# An antibody Fv against HypA, change by change

Our target was the hydrogenase maturation factor HypA from Hyphomicrobiales, a member of a family that helps deliver nickel to hydrogenases. The site was a helix and the strands beside it, where hydrophobic side chains lay among acidic ones.

The target sequence: MHELAIAQAAIELAEQAARGRRVRRVTIEVGEFSGVLPEALSFCFDLAAQGTLLDGAELDLRKISGLARCESCAAEFDVSSELATCACGATCLVYLHGRELNVKSIELFECD

The starting Fv: VH: EVQLVESGGGLVQPGGSLRLSCAASGFSLSTKNMHWVRQAPGKGLEWVGWIYASWDSTDYADSVKGRFTISADTSKNTAYLQMNSLRAEDTAVYYCARLSGGFDYWGQGTLVTVSS VL: DIQMTQSPSSLSASVGDRVTITCRASQDISSYLAWYQQKPGKAPKLLIYSASTLQSGVPSRFSGSGSGTDFTLTISSLQPEDFATYYCQQLLSSRTTFGQGTKVEIK

Predicted complex (target, then binder):
């Protein structure tokens, strides 16, 4: 997974939503299992934004914690990897959150 | 308007510690990669490290790794450089800068002198 | 890490001269290069980012060109206020590095 390619895709989506206006801030939700390195994404976003409507835009990366439900005992618990094991010993888990990679919102510069 | 103001520099003995502050205004510090850069008297610019505070991500130059720690307090819109085990070669003016295409805003710098 | 080498280390020029400073990267950095001006006792000032994009508020006599490994800063008509040291910087890697600087003296 290339964080530069992810940043480029996010910028394309934000530009489409901006409809020709400069973007001040973009908010991206990043799940713990998304496979994205946030330190790389934050830097790659600045690189990819150059020359676009997002040039100079602020980036708000919001972490979405991993949440799983055990199919054996129905317990819900926070997880930090897809290799997690329930306290009951089962490994059959449904991941409710943690794979997000979404452009949540954009904020445009005010027009008068 | 965007502004960065460093503080906390001073005279310190070798082996000592010092904490620098970089107070930001005009933007949310957590939304930009923030960098520390130093300049020894009469010398060029040397990158020290960076932080992305939204995710508490950091990296450091090899010359300071293990001795310096970058952190941030987003409620105060301020970044910090904790310098431990200081050496004479750490004597420099320390700048904070924000990354936005290039380092588009810099603070005025704060002088750190490490001397017996 | 990526090494940046500037040429020349210093130069003297007259008001009105065209001044050229070069910067070489130890590897391909695409166009992720910035130029800074620093006057004595002051913080650096961003002139150019992305190799050729002029920062807002910077006089149009400054220009940048190049991509890959070889980059050039040009001052088309040197002014007395352009006495300063100039630095290039690679921004391909988050472990960013600066050139050693070029001192421009006005004669």
């Amino acid at each position: 997974m290339h964080e530069l390619a992810i940043a480029q895709a996010a910028i394309e989506l934000a530009e489409q939503a901006a409809r020709g206006r400069r973007v001040r801030r973009v908010t991206i939700e990043v799940g713990e299992f998304s496979g994205v390195l946030p330190e790389a994404l934050s830097f790659c976003f600045d690189l990819a934004a150059q020359g676009t409507l997002l040039d100079g835009a602020e980036l708000d990366l919001r972490k979405i914690s991993g949440l799983a439900r055990c199919e054996s005992c129905a317990a819900e618990f926070d997880v930090s990897s897809e290799l997690a094991t329930c306290a009951c010993g089962a490994t059959c888990l449904v991941y409710l959150h943690g794979r997000e990679l979404n452009v949540k919102s954009i904020e445009l510069f005010e027009c008068d | 308007e965007v502004q960065l103001v460093e503080s906390g520099g001073g005279l310190v003995q070798p082996g000592g510690s010092l904490r620098l502050s970089c107070a930001a205004s005009g933007f949310s510090l957590s939304t930009k990669n923030m960098h520390w850069v130093r300049q020894a008297p009469g010398k060029g610019l040397e990158w020290v490290g960076w932080i992305y505070a939204s995710w508490d991500s950091t990296d450091y130059a090899d010359s300071v790794k293990g001795r310096f720690t970058i952190s941030a307090d987003t409620s105060k819109n301020t970044a910090y450089l904790q310098m431990n085990s200081l050496r004479a070669e750490d004597t420099a003016v320390y700048y904070c800068a924000r990354l936005s295409g290039g380092f588009d805003y810099w603070g005025q710098g704060t002088l750190v002198t490490v001397s017996s | 890490d990526i090494q940046m080498t500037q040429s020349p280390s210093s130069l003297s020029a007259s008001v009105g001269d065209r001044v050229t400073i070069t910067c070489r990267a130890s590897q391909d950095i695409s166009s992720y290069l910035a130029w800074y001006q620093q006057k004595p006792g002051k913080a650096p000032k961003l002139l150019i980012y992305s190799a050729s994009t002029l920062q807002s508020g910077v006089p149009s006599r400054f220009s940048g060109s190049g991509s890959g490994t070889d980059f050039t800063l040009t001052i088309s008509s040197l002014q007395p206020e352009d006495f300063a040291t100039y630095y290039c910087q690679q921004l391909l890697s988050s472990r960013t590095t600066f050139g050693q600087g070029t001192k421009v003296e006005i004669k």

Every structure and binding outcome here was a computational prediction, and none came from an assay.

I will label binder residues VH or VL, numbered sequentially along each chain rather than by an antibody scheme. Unlabelled residues belong to HypA. Its helix presented E39, S42, F43, D46 and L47, with Q50 just beyond, and a neighboring strand carried E58 through K63. A script made each candidate from the best design so far, which I will call the reference.

## Around Q50 and along the strand

We began with VL S50Y, in CDR-L2, where the serine hydrogen-bonded to Q50. This variant was predicted to bind far less avidly than the reference. It could not be placed reliably on HypA, so we can only suspect that tyrosine was too bulky for the spot.

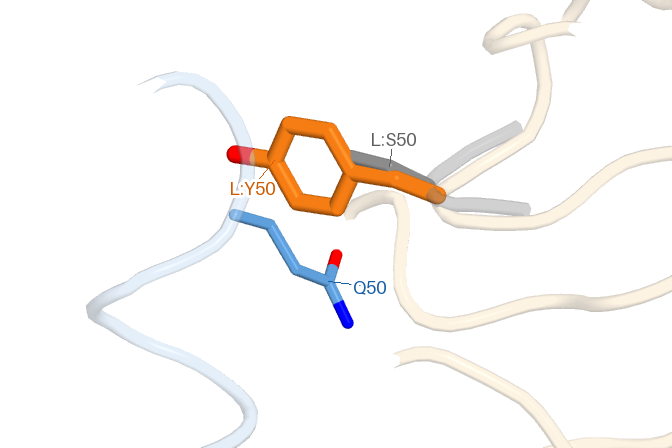
VL S50Y is shown near Q50, with the old side chain in gray, the new one in orange and target residues in blue. These views use one predicted model apiece and draw its polar contacts as dashes; the description keeps to bonds found in a majority of the models.

Next came VH T31S/VL L92G. The CDR-H1 threonine lay against E58 and L59, hydrogen-bonding to E58 and pairing backbones with L59, while the CDR-L3 leucine grazed F43 and L47. The computed verdict was a large loss. No trustworthy complex emerged. Both changes removed carbon and may have loosened their loops, but neither could be singled out.

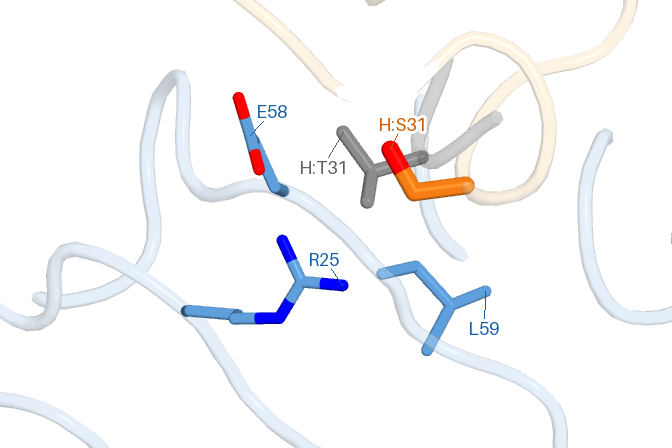
VH T31S is shown with R25, E58 and L59.

VL Y49F changed a framework tyrosine that rested on Q50 and D55 and hydrogen-bonded to D55. According to the prediction, it made the binder much worse at holding HypA. The binding geometry became uncertain. Since only a hydroxyl had gone, hydrogen bonding from this position probably mattered in the starting arrangement.

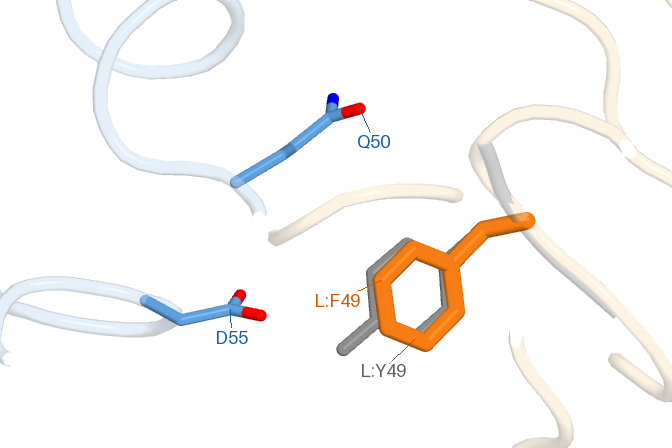
VL Y49F is laid onto the reference pose beside Q50 and D55.

## The helix and its flanks

VH N33Q/VL Y32I replaced a CDR-H1 asparagine bonded to S42 and a CDR-L1 tyrosine lying against L47 and Q50. The variant was expected to bind more avidly, and it became the reference.

The Fv shifted on its target. The glutamine leaned on E39 and hydrogen-bonded to its backbone, and the isoleucine met F43. VH K32 gave up a bond to the G56 backbone and formed a salt bridge with D46, VH T31 traded its L59 contacts for a bond from its backbone to S42, and VH Y52 reached P38. A better fit to the helix plausibly explained the gain, with credit going to the pair.

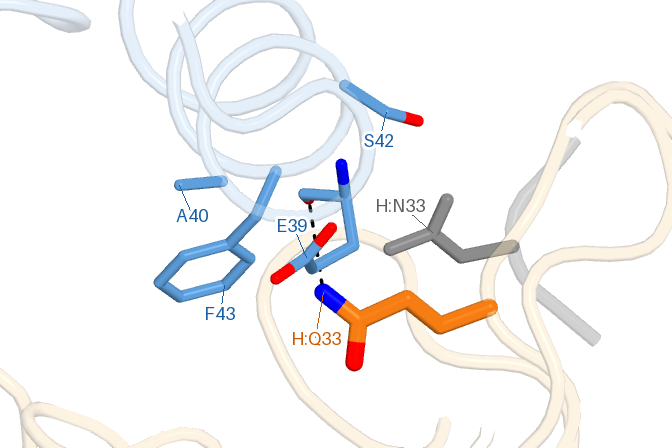
VH N33Q is shown with E39, A40, S42 and F43.

VH S54R/VL I32Y altered a CDR-H2 serine that skimmed L61 and put tyrosine back in place of the isoleucine on F43. The predicted verdict was a heavy loss. There was no dependable structure to inspect, though either larger side chain might have crowded the shifted interface.

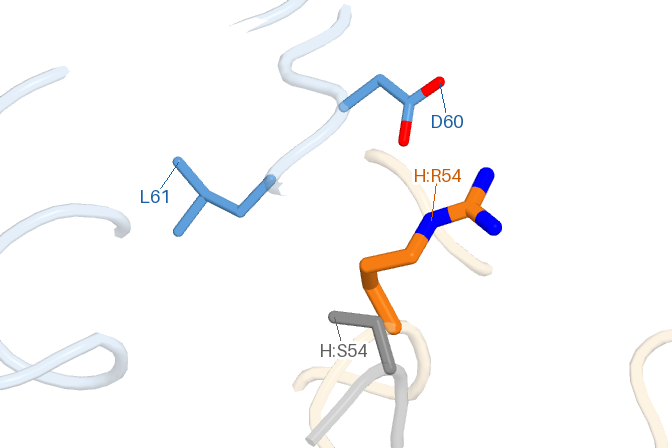
VH S54R is shown near D60 and L61.

VH Q33R replaced the glutamine that held the E39 backbone. By the prediction, the binder's grip became far weaker. No convincing placement was found. Arginine might seem a natural partner for a glutamate, but this position apparently needed a shorter side chain or a particular bonding geometry.

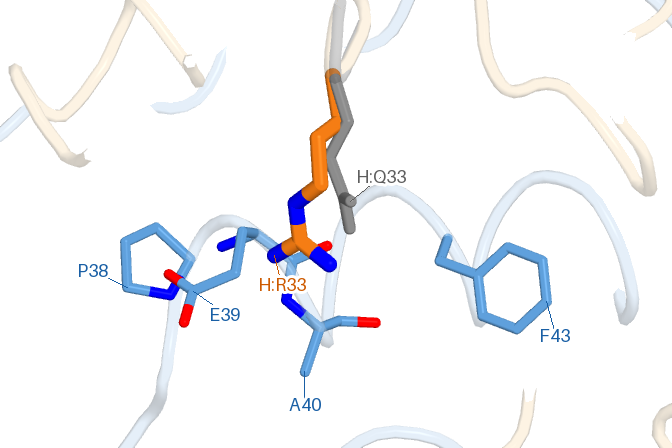
VH Q33R is overlaid on the reference pose with P38, E39, A40 and F43.

VH K32Y/VH W55V changed the lysine paired with D46 and a CDR-H2 tryptophan that covered V30, P38 and K63 while bonding to the L61 backbone. This candidate was modelled as binding much less avidly than the reference. Its position on HypA was unresolved. Losing the charge, the broad ring or both could have been responsible.

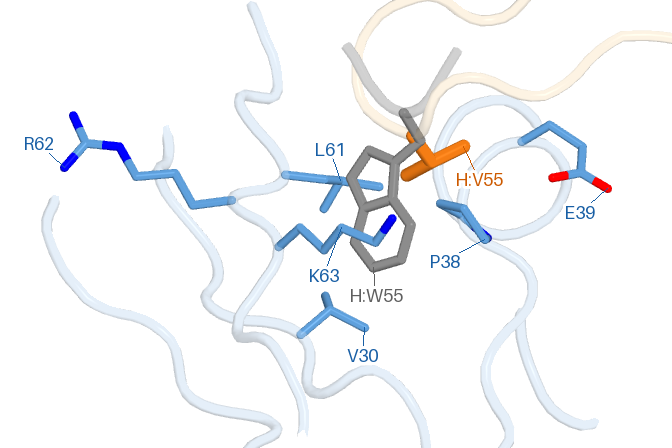
VH W55V is laid onto the reference pose among V30, P38, E39, L61, R62 and K63.

## CDR-H1 and CDR-H3

In VH S28T/VH G101A, the original CDR-H1 serine bonded through its backbone to E58, and the CDR-H3 glycine brushed F43, D46 and L47. The computed verdict was a gain, and both changes were carried forward. The threonine only grazed E58, the alanine added a light touch on Q50, and VL Y49 lost its contact with L47. These contacts did not explain the improvement, although alanine may have steadied its loop.

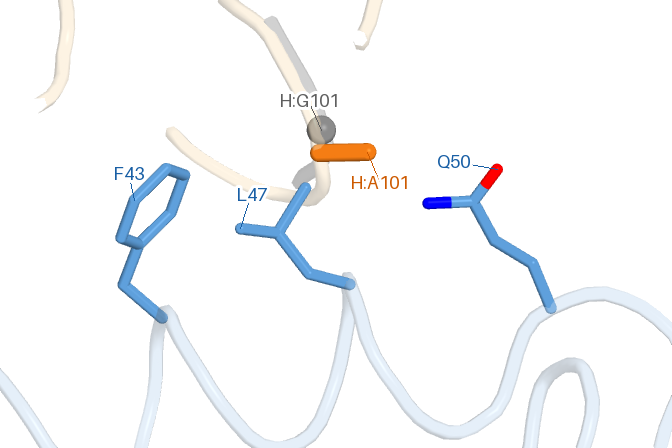
VH G101A is shown with F43, L47 and Q50.

VH T31L replaced the threonine that rested on E58 and bonded through its backbone to S42. According to the prediction, it made the binder better at holding HypA, giving us a new reference. Leucine spread across E58 and D60, and VH W55 settled against L61, although VH S100 lost a hydrogen bond to D46. Acidic side chains have carbon stems, and covering these probably helped.

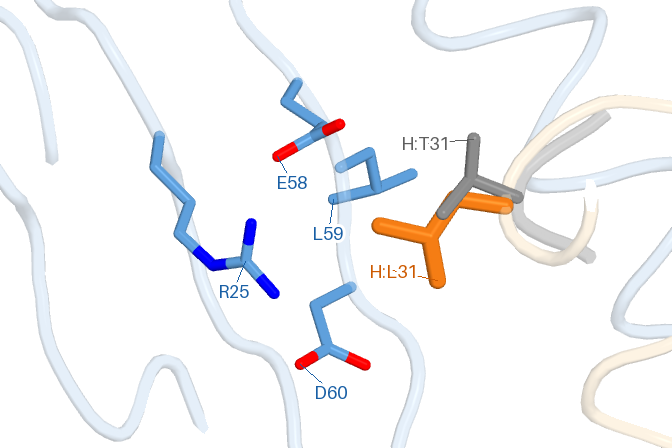
VH T31L is shown with R25, E58, L59 and D60.

VH G102A added a methyl group to a CDR-H3 glycine that had no persistent contact with the target. The variant was expected to bind about as well as the reference and was not kept. The alanine made no lasting contact either, which presumably left it little to influence.

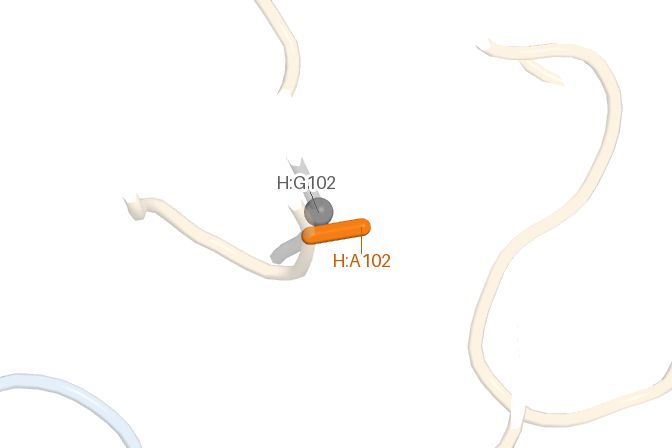
VH G102A is shown with no target residue near enough to draw.

Nearby, VH S100E replaced a serine lying against D46. The verdict was a predicted loss. Glutamate brought its negative charge close to that of D46, so repulsion was the likely cause.

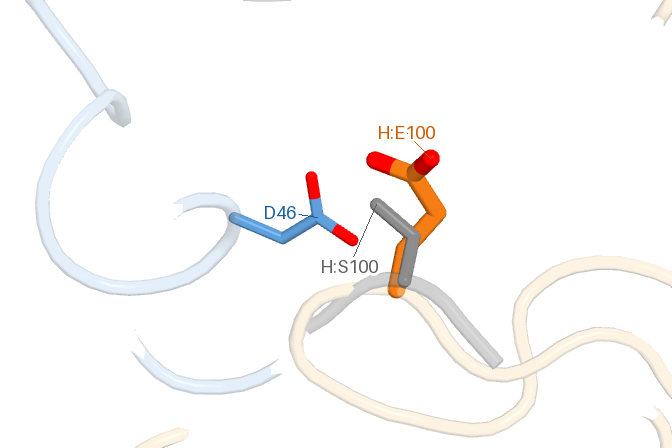
VH S100E is shown beside D46.

## Across the face of the helix

VH Y52E/VL S50W changed a CDR-H2 tyrosine that contacted P38, E39, S42 and L61, along with a serine at the fringe of L47. The prediction was a far poorer hold on HypA. No reliable complex was obtained. Swapping an aromatic ring for an acid near E39 looked costly, but the bulky tryptophan might also have contributed, since tyrosine had fared badly at that VL position.

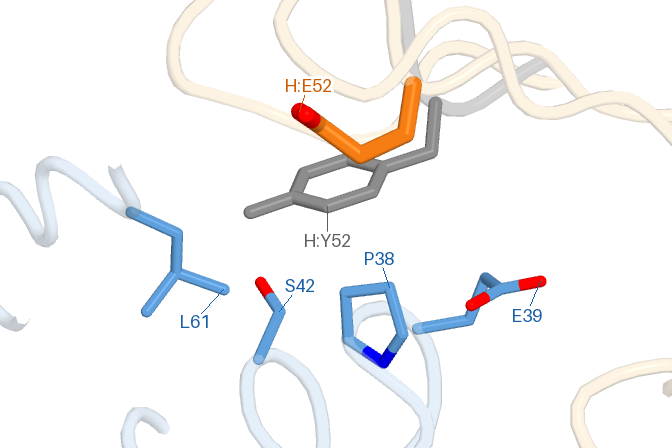
VH Y52E is shown with P38, E39, S42 and L61.

VH W50H/VH L99V replaced the CDR-H2 tryptophan on E39 and the CDR-H3 leucine on F43. This variant was predicted to bind less avidly than the reference. Yet the histidine and VH S57 both gained hydrogen bonds to E39, and valine still reached F43. Perhaps those bonds, which compete with water, could not repay the surface lost with smaller side chains.

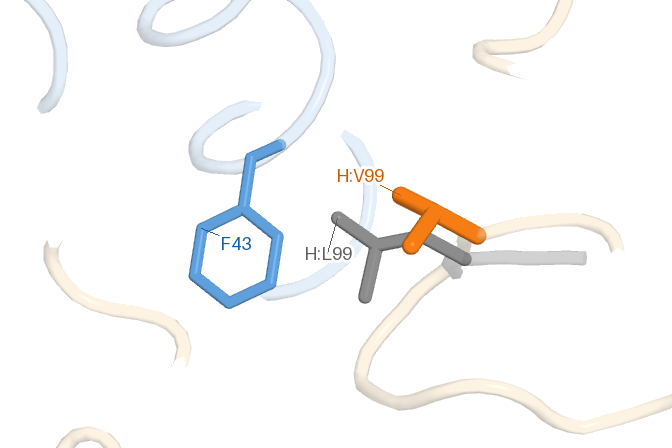
VH L99V is shown beside F43.

VH S100P returned us to the serine against D46. The computed verdict was a large loss. The Fv had no well-defined placement. Proline lacks both a hydroxyl and a backbone amide hydrogen, and its rigid ring may have distorted CDR-H3.

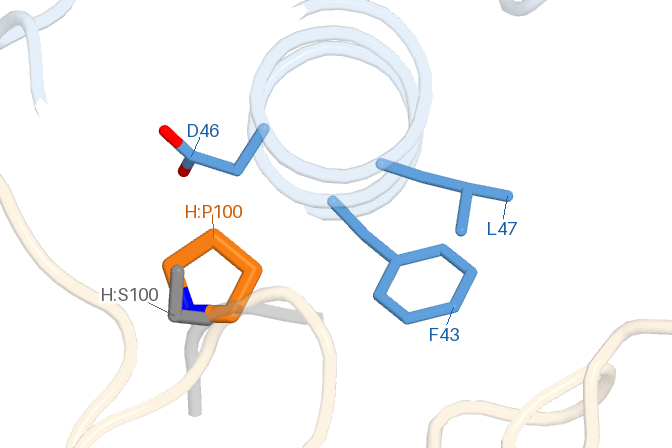
VH S100P is shown with F43, D46 and L47.

## Around the rim of the site

VH L31F/VL Y49F changed the leucine over E58 and D60 and the framework tyrosine, which by now touched and hydrogen-bonded to Q50. According to the prediction, the binder was about as good at holding HypA as before, so the reference stayed.

VH F31 kept those strand contacts, extended to R25 and bonded through its backbone to S42. VL F49 still touched Q50, without the bond. VH S100 regained its bond to D46, while VH W55 lost its packing against L61. Gains and losses may have cancelled, or the tyrosine hydroxyl may have mattered less since the Fv shifted.

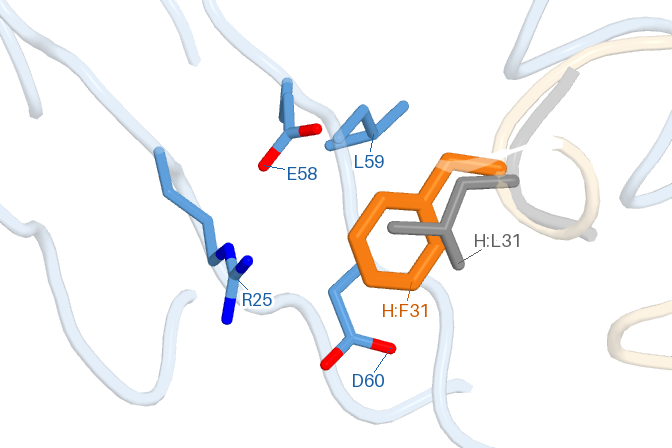
VH L31F is shown with R25, E58, L59 and D60.

VL Y49N replaced that same tyrosine on Q50, this time alone. The variant was expected to bind more avidly and became the reference. Asparagine preserved the hydrogen bond to Q50 without the ring's packing. VH S100 bonded to D46 again, and VH Y52 let go of L61. A compact polar group apparently sufficed here, and it may have let the neighboring loop settle better.

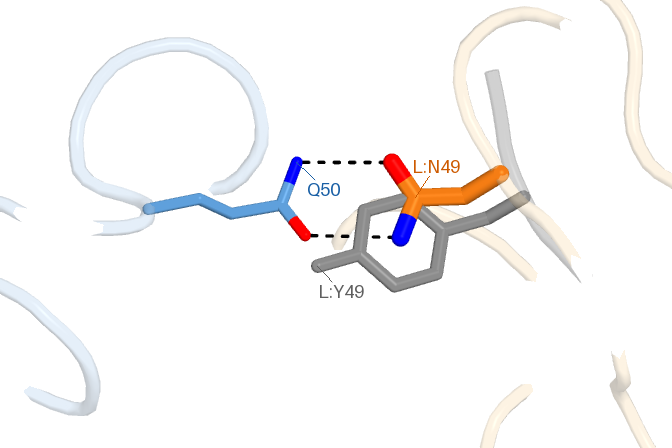
VL Y49N is shown beside Q50.

VL L92T changed the CDR-L3 leucine, which now only brushed M1. The predicted verdict was neutral, and we kept the leucine. Threonine touched M1 just as lightly, suggesting that this position contributed little in the current arrangement.

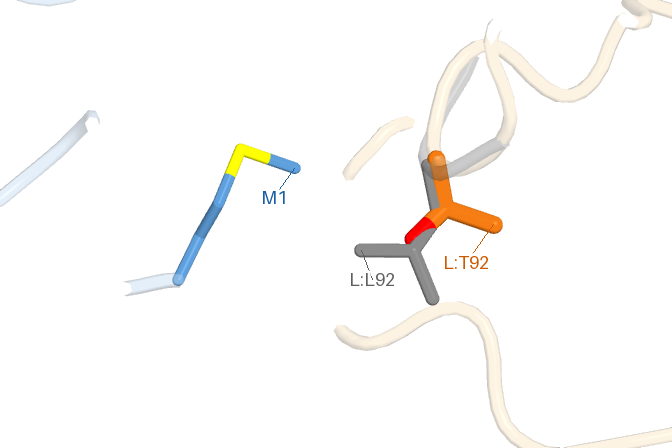
VL L92T is shown near M1.

VH W50Y/VH W55A replaced the tryptophan on E39 and the one that spanned V30, P38, L61 and K63 and bonded to the L61 backbone. By the prediction, the binder held HypA less well. Tyrosine scarcely reached E39, and alanine retained only P38. VH Y52 recovered L61, but VH S100 lost its bond to D46. Reduced aromatic coverage was the probable cause, though the cost could not be divided between the changes.

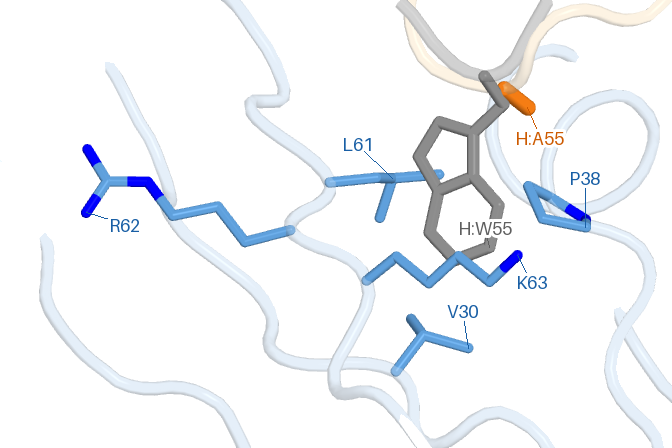
VH W55A is shown with V30, P38, L61, R62 and K63.

## The whole interface

The best design overall carried VH S28T/VH T31L/VH N33Q/VH G101A/VL Y32I/VL Y49N. It was predicted to bind far better than the starting Fv, with a confidently modelled interface.

Its sequence: VH: EVQLVESGGGLVQPGGSLRLSCAASGFTLSLKQMHWVRQAPGKGLEWVGWIYASWDSTDYADSVKGRFTISADTSKNTAYLQMNSLRAEDTAVYYCARLSAGFDYWGQGTLVTVSS VL: DIQMTQSPSSLSASVGDRVTITCRASQDISSILAWYQQKPGKAPKLLINSASTLQSGVPSRFSGSGSGTDFTLTISSLQPEDFATYYCQQLLSSRTTFGQGTKVEIK

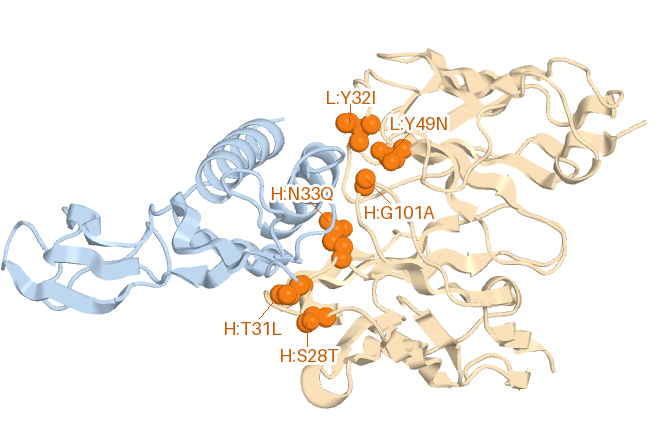
The final complex is shown with HypA in pale blue, the Fv in pale orange and the side chains that differ from the start as orange spheres.

So what did HypA want from a binder? The predictions favored hydrophobic side chains on the middle of the helix, with VH L99, VL I32 and VL L91 around F43 and the small VH A101 against L47. They favored broad aromatics toward the start of the helix: VH W50 on E39, VH Y52 over P38, E39 and S42, and VH W55 bridging P38 to V30, L61 and K63. The evidence for these side chains came from contacts and paired changes, so their individual worth remained uncertain.

Around that core, the favored design had well-matched polar partners. VH Q33 bonded to the E39 backbone, the positive VH K32 and the VH S100 serine engaged D46, VL N49 met Q50, and VH T28 bonded to E58. Over E58 and D60, the nonpolar VH L31 was preferred to threonine.

The predictions argued against an acid or a proline at VH position 100, arginine at VH position 33, and bulky rings at VL position 50. Every candidate that shrank a CDR-H2 aromatic also lost predicted binding, even when new hydrogen bonds appeared. What they favored was keeping that aromatic cover while fitting each polar group to the reach and charge of its partner.